# Mutating a minibinder against an Sm domain-containing protein

The target was an Sm domain-containing protein from Candidatus Verstraetearchaeota.

Target sequence: MPFIKGRSRCEEMSVTSGGRRFIAELNGFVDKSVKVVTVRGTSYEGKLIGYEAGTLTICLEDATVNKEKYSRAIIRGDAISEILLKEKPFDMKGLSDRLQKMFPNMVKYYEDAGFITVMERIRVTVDGVEGTGPMVERVKKVYDTYVLEMKGA

Starting minibinder: DIDDFDFSDYSQEQFNAVQGLYKILWDFEEEGRFSEDLRQRFDELYEKYKGDRKVRRFMDAIREYIDNN

Folding the sequences together gives this model.
């Protein structure tokens, strides 16, 4: 692998607005249970723990294929026909809309970067609400309620 | 309770009031006291919006929260 050190730069430079939205969606599959169907018709089930953006080569943890279990499975992107998410992806736009109801004019959703700001200072991601303090706890209450409603429904 | 308000049916002018009130609340909670500056800012908003029943309900809730903390 002598000189492909610049590939990540090329991959970044080739990403378009639609490609950034695609990557944001795919990042929502990470740590989730997925079903992967190959072009040969083989089905894998496992937790998506990583992928290479340029090739869409993926890594599954605790993979099952043909009734056999593997702690890790790497599936080349050119062998993949479909990646199917069994659970609903986390809906950041829906969370943004919910936060707008509680903090009007104070919420901005940075879709490409995958985070929301509240009052220009409180950062919210799929992982939760950053920071401490009473106002942060108010935002966190909205986040926690939203997560429970999406999972319990 | 200030956490029970839903502003989804508020007008843009009402949103501006809520935003100003949240900034006062944030500063109060960081300062740990209701300073003369914060009181002046709150009173200005209160006088401006006291005729708006929806905004006044929220302003009264914020005043009660501040009085109890």
């Amino acid at each position: 692998m002598p000189f492909i050190k610049g590939r990540s730069r090329c991959e970044e430079m080739s990403v378009t607005s639609g490609g950034r939205r695609f990557i944001a969606e795919l990042n929502g599959f990470v740590d989730k249970s997925v079903k992967v169907v190959t072009v040969r018709g083989t089905s894998y089930e496992g937790k998506l723990i990583g992928y290479e953006a340029g090739t869409l080569t993926i890594c599954l943890e605790d993979a099952t294929v043909n009734k056999e279990k593997y702690s890790r499975a790497i599936i080349r992107g050119d062998a993949i026909s479909e990646i199917l998410l069994k659970e609903k992806p986390f809906d950041m736009k829906g969370l943004s809309d919910r936060l707008q109801k509680m903090f009007p004019n104070m919420v901005k959703y940075y879709e490409d970067a995958g985070f929301i700001t509240v009052m220009e200072r409180i950062r919210v991601t799929v992982d939760g609400v950053e920071g401490t303090g009473p106002m942060v706890e108010r935002v966190k209450k909205v986040y926690d309620t939203y997560v429970l409603e999406m999972k319990g429904a | 309770d200030i956490d029970d308000f839903d502003f989804s049916d508020y007008s843009q002018e009402q949103f501006n009031a809520v935003q100003g009130l949240y900034k006062i609340l944030w500063d109060f909670e960081e300062e740990g006291r209701f300073s003369e500056d914060l009181r002046q800012r709150f009173d200005e908003l209160y006088e401006k919006y006291k005729g708006d029943r929806k905004v006044r309900r929220f302003m009264d809730a914020i005043r009660e929260y501040i009085d109890n903390n």

All structures and binding changes here were computed from predicted interfaces, and none was measured.

## Y22W

Binder Y22, in helix 1, donated a hydrogen bond to the backbone of target M102 and lay against target F103, M106 and M135. With tryptophan in its place, the modelled interface improved, and this candidate became the incumbent.

W22 kept those interactions and added packing against target M102 and R138. The larger indole probably covered this methionine-rich surface more fully while still supplying a hydrogen-bond donor.

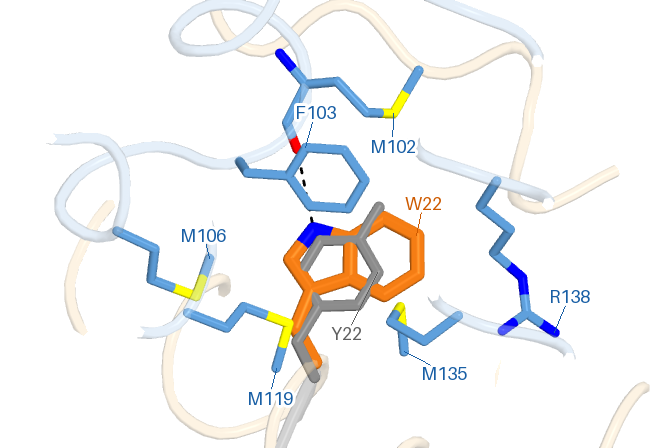
Y22W near target M102, F103, M106, M135 and R138, with the old side chain gray, the new one orange and target residues blue. In every panel, a dashed line is a polar contact in that particular model; the description keeps to bonds found in a majority of the models.

## K48Q

Binder K48, in helix 2, had no persistent contact with the target. Changing it to glutamine left the modelled interaction essentially unchanged, so the incumbent stayed. Q48 made no lasting contact either, suggesting that this charge mattered little to the interface.

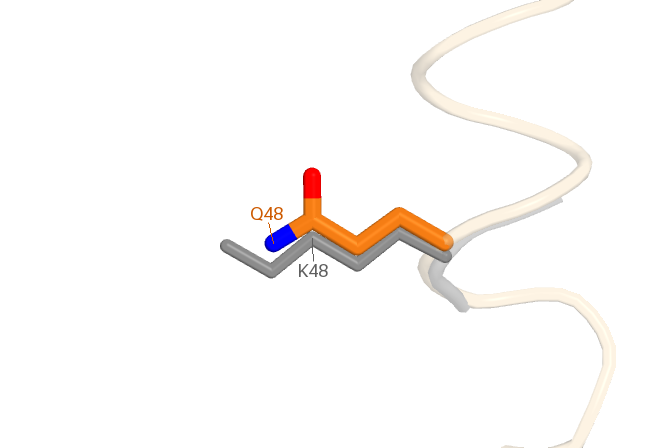
K48Q, with no target residue close enough to be drawn.

## F15L

Binder F15, in helix 1, rested against target P104. The leucine candidate was predicted to bind about as well and was not kept. L15 still reached P104, so an aromatic ring appeared unnecessary for that contact.

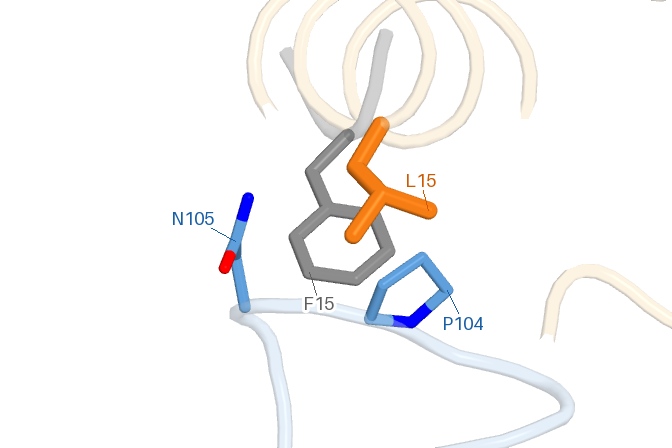
F15L beside target P104 and N105.

## F7D

Binder F7, in the N-terminal loop, formed a backbone-to-backbone hydrogen bond with target K101 and nestled against target K101, M102 and P104. Aspartate here made the modelled interface deteriorate sharply, and F7 was retained.

The candidate could not be placed reliably on the target. A short, charged side chain was probably a poor substitute for a ring lying against methionine and proline.

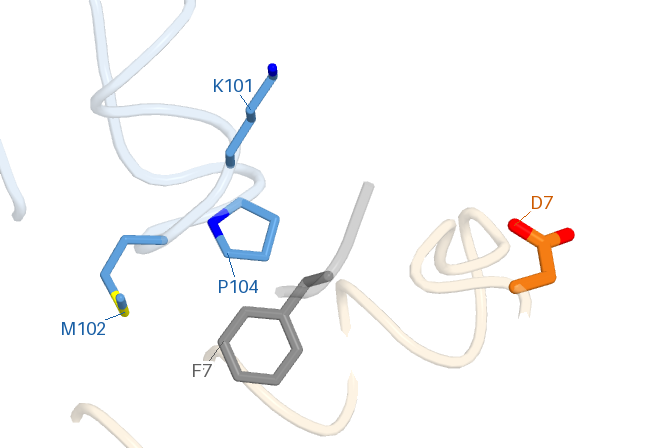
F7D overlaid on the earlier design's pose, near target K101, M102 and P104.

## E29R

Binder E29, in helix 1, touched target P134 and formed a salt bridge with target R138. Mutation to arginine was expected to reduce affinity greatly and was rejected.

No dependable binding arrangement emerged. Reversing the charge removed the partner for R138 and presumably set two positive groups against each other.

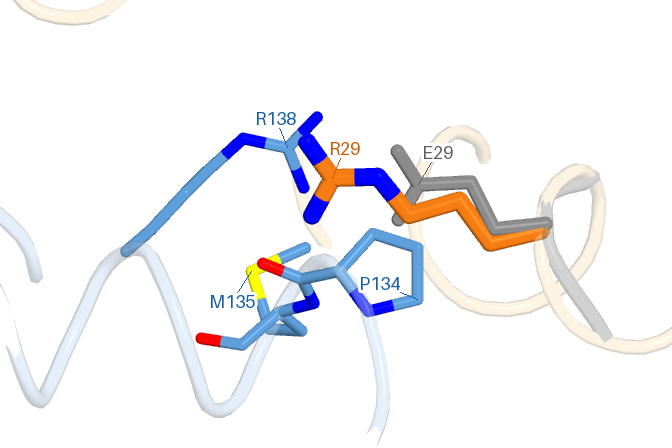
E29R superimposed on the earlier design's pose, near target P134, M135 and R138.

## E29L

The same binder glutamate, with its P134 contact and R138 salt bridge, was next changed to leucine. The modelled interaction became much weaker, and the incumbent stood.

This candidate's position on the target was also uncertain. Leucine could in principle lie against proline but cannot pair with arginine, which pointed to the lost negative charge as a cause.

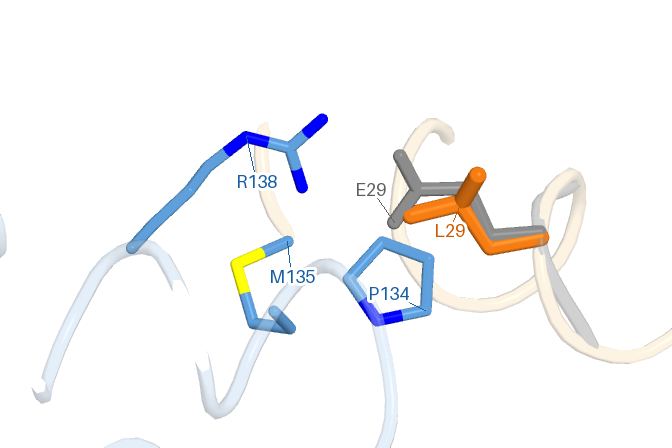
E29L overlaid on the earlier design's pose, near target P134, M135 and R138.

## L25Y

Binder L25, in helix 1, sat against target M135. With tyrosine there, the modelled interface deteriorated badly, so leucine stayed.

The prediction did not settle on a trustworthy complex. The longer, rigid ring may have crowded a spot where binder W22 and W26 also met M135.

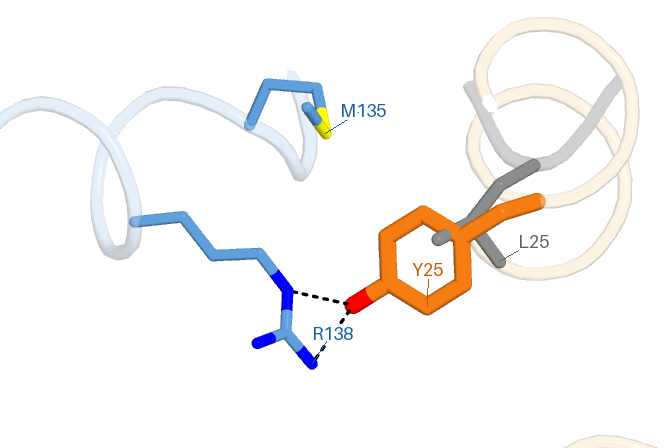
L25Y beside target M135 and R138.

## E30Q

Binder E30, in helix 1, only grazed target R121. Glutamine made no appreciable difference to predicted affinity and was not adopted. Q30 had no stable target contact, and so marginal an interaction was apparently cheap to lose.

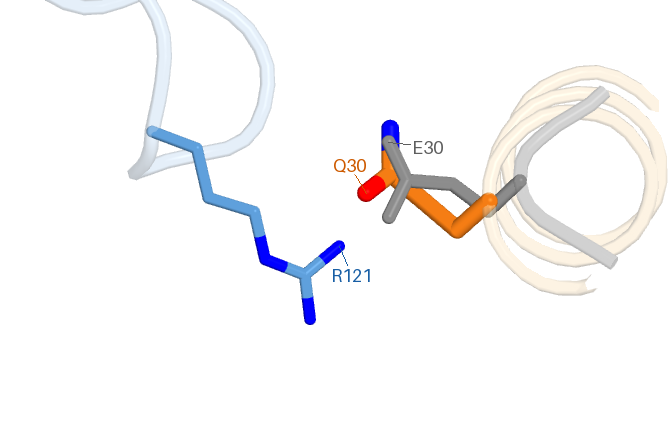
E30Q beside target R121.

## F7V

Binder F7, which lay against target K101, M102 and P104, was changed to valine. The modelled interaction got far weaker, leaving the incumbent in place.

V7 preserved the backbone hydrogen bond and the packing with K101 and P104, but no longer reached M102. Elsewhere, binder E30 gained a salt bridge to target R121. The smaller side chain may have given up useful nonpolar contact with nothing adequate in return.

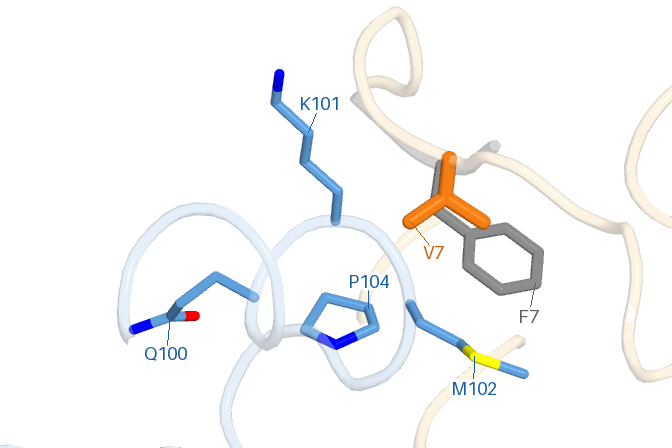
F7V near target Q100, K101, M102 and P104.

## E29Q

Binder E29, the partner of target P134 and R138, was replaced with the similarly shaped glutamine. This was expected to reduce affinity substantially, and glutamate was kept.

Q29 still touched P134, but the salt bridge was gone. Together with the arginine and leucine candidates, this strongly suggested that the position needed its negative charge.

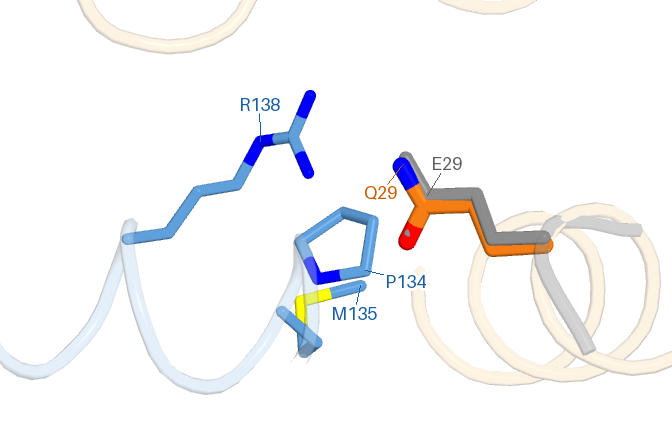
E29Q near target P134, M135 and R138.

## F7T

Binder F7, with its backbone hydrogen bond and its contacts to target K101, M102 and P104, was mutated to threonine. The modelled interface held about level, and the incumbent was unchanged.

Like valine, T7 lost M102 while keeping the other contacts, and binder E30 paired with target R121. Threonine, however, added a hydrogen bond to the K101 backbone, and binder D4 gained a salt bridge to target K141. These additions may have offset the missing ring, which would explain why two side chains of similar size fared so differently.

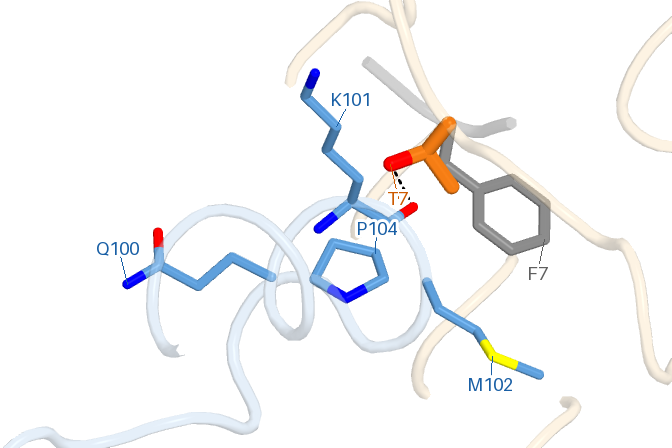
F7T near target Q100, K101, M102 and P104.

## I2D

Binder I2, in the N-terminal loop, made only faint contact with target M102 and R138. On mutation to aspartate, the modelled interaction weakened drastically, and the candidate was discarded.

It yielded no reliable bound structure. Such light contacts did not explain the size of the loss, though another negative charge might have unsettled this already acidic loop.

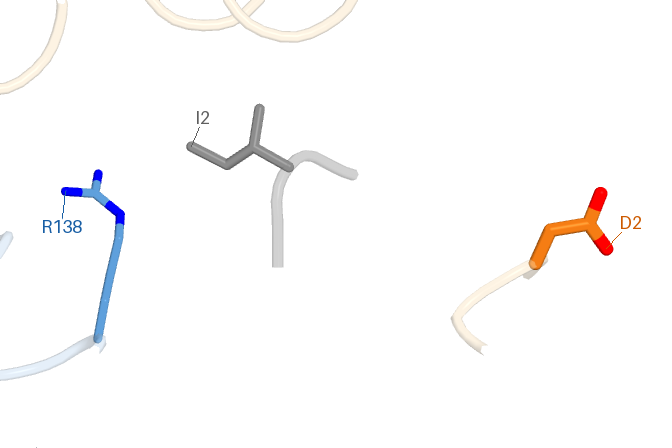
I2D superimposed on the earlier design's pose, near target R138.

## Q19L

Binder Q19, in helix 1, leaned against target M106. Leucine caused a large deterioration in the modelled interface, so glutamine remained.

The binder's placement became uncertain. The M106 contact alone did not account for this, since leucine usually suits methionine. Glutamine's polar tip or unbranched shape may have mattered close to target N105.

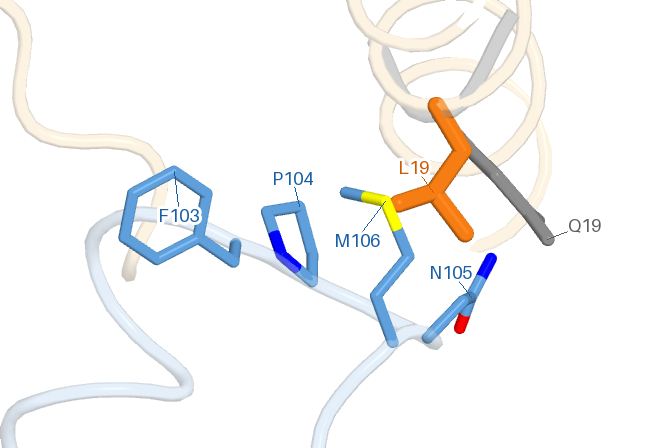
Q19L overlaid on the earlier design's pose, near target F103, P104, N105 and M106.

## F15K

Binder F15, lying against target P104, was changed to lysine. The modelled interaction got stronger, and this candidate, which also carried W22, became the incumbent.

K15 still touched P104, as leucine had. The new contacts arose elsewhere: binder D3 met target M102, binder D6 met target K101, and binder E30 formed a salt bridge with target R121. Lysine's methylene chain could supply the proline contact while its charge perhaps steadied the binder's acidic loop, but the contacts did not establish a mechanism.

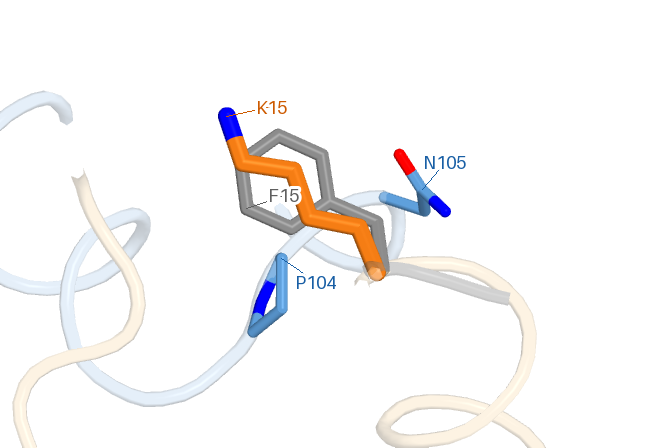
F15K beside target P104 and N105.

## D6I

Binder D6, in the N-terminal loop, now rested against target K101. Isoleucine was expected to reduce affinity severely and was not carried forward.

No credible docked arrangement was found. Aspartate may have provided general attraction to the lysine, or supported a loop shape that a branched, nonpolar residue disfavored.

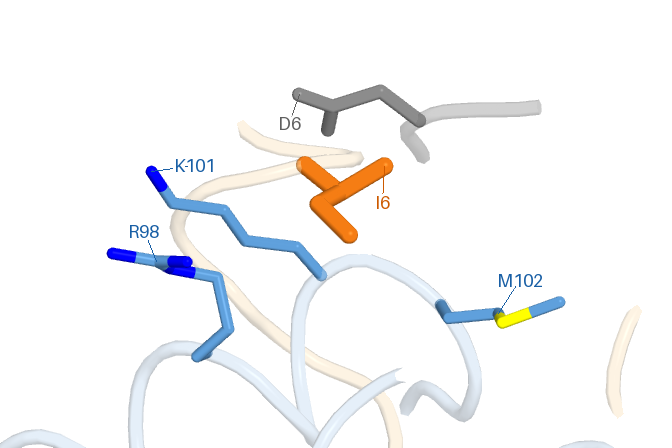
D6I superimposed on the earlier design's pose, near target R98, K101 and M102.

## L38A

Binder L38, in helix 2, had no sustained contact with the target. The modelled interaction was about as strong with alanine, and the incumbent stayed. A38 likewise did not engage the target, and although binder D3 lost its contact with target M102, that appeared to cost little.

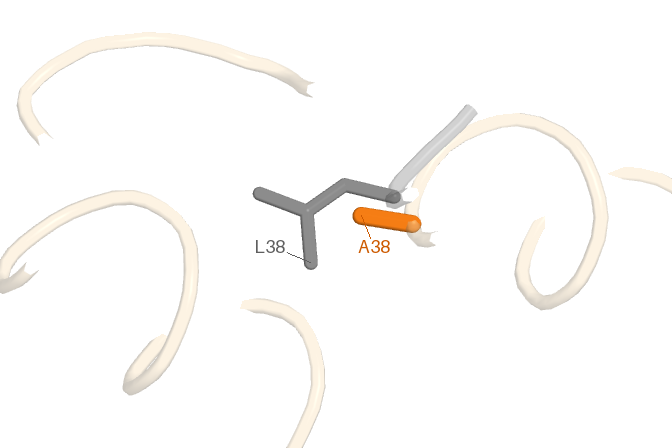
L38A, with no target residue close enough to be drawn.

## The final design

The best design was Y22W+F15K. Its modelled interface was confidently predicted and greatly improved over the start.

Final minibinder: DIDDFDFSDYSQEQKNAVQGLWKILWDFEEEGRFSEDLRQRFDELYEKYKGDRKVRRFMDAIREYIDNN

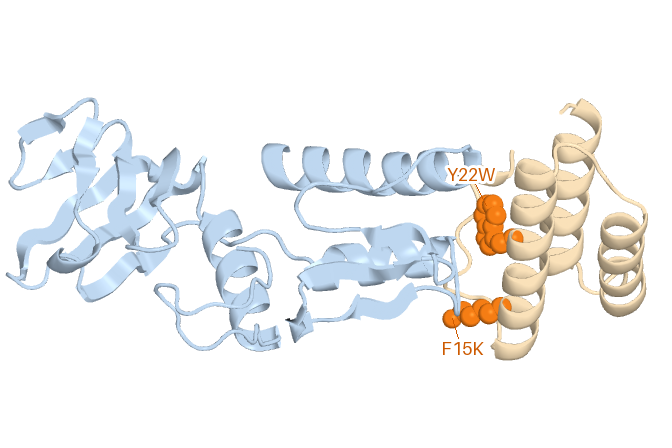
The final complex, with the target pale blue, the binder pale orange and the Y22W+F15K side chains as orange spheres.

## What the predictions favor for this target

The predictions favored a helix presenting nonpolar side chains to the target's methionine-rich surface. Tryptophan was preferred to tyrosine at binder position 22, covering target M102, F103, M106, M135 and R138 while hydrogen bonding to the M102 backbone. Binder position 25 suited compact leucine against M135 far better than tyrosine. Binder W26, never varied, covered target M119, R121, I122 and M135.

The clearest charge preference was for glutamate at binder position 29, opposite target R138, where neutral and positive replacements all fared far worse. Binder D3 and Y65 also engaged R138, though neither was tested. Binder E30 paired with target R121 in the final design, but its charge had been dispensable before that pairing formed.

Around target P104 and N105, the predictions favored lysine at binder position 15 and glutamine over leucine at 19. In the final complex, binder Q12, N16 and Q19 all hydrogen bonded to N105, while K15 and V18 lay against P104.

The binder's N-terminal loop held target K101 through the backbone of residue 7, where phenylalanine or a hydrogen-bonding threonine was favored over valine or aspartate. The predictions also argued against aspartate at position 2 and isoleucine at 6, so even lightly contacting loop residues deserved caution. Binder positions 38 and 48, away from the interface, tolerated the mutations tried but offered no predicted gain.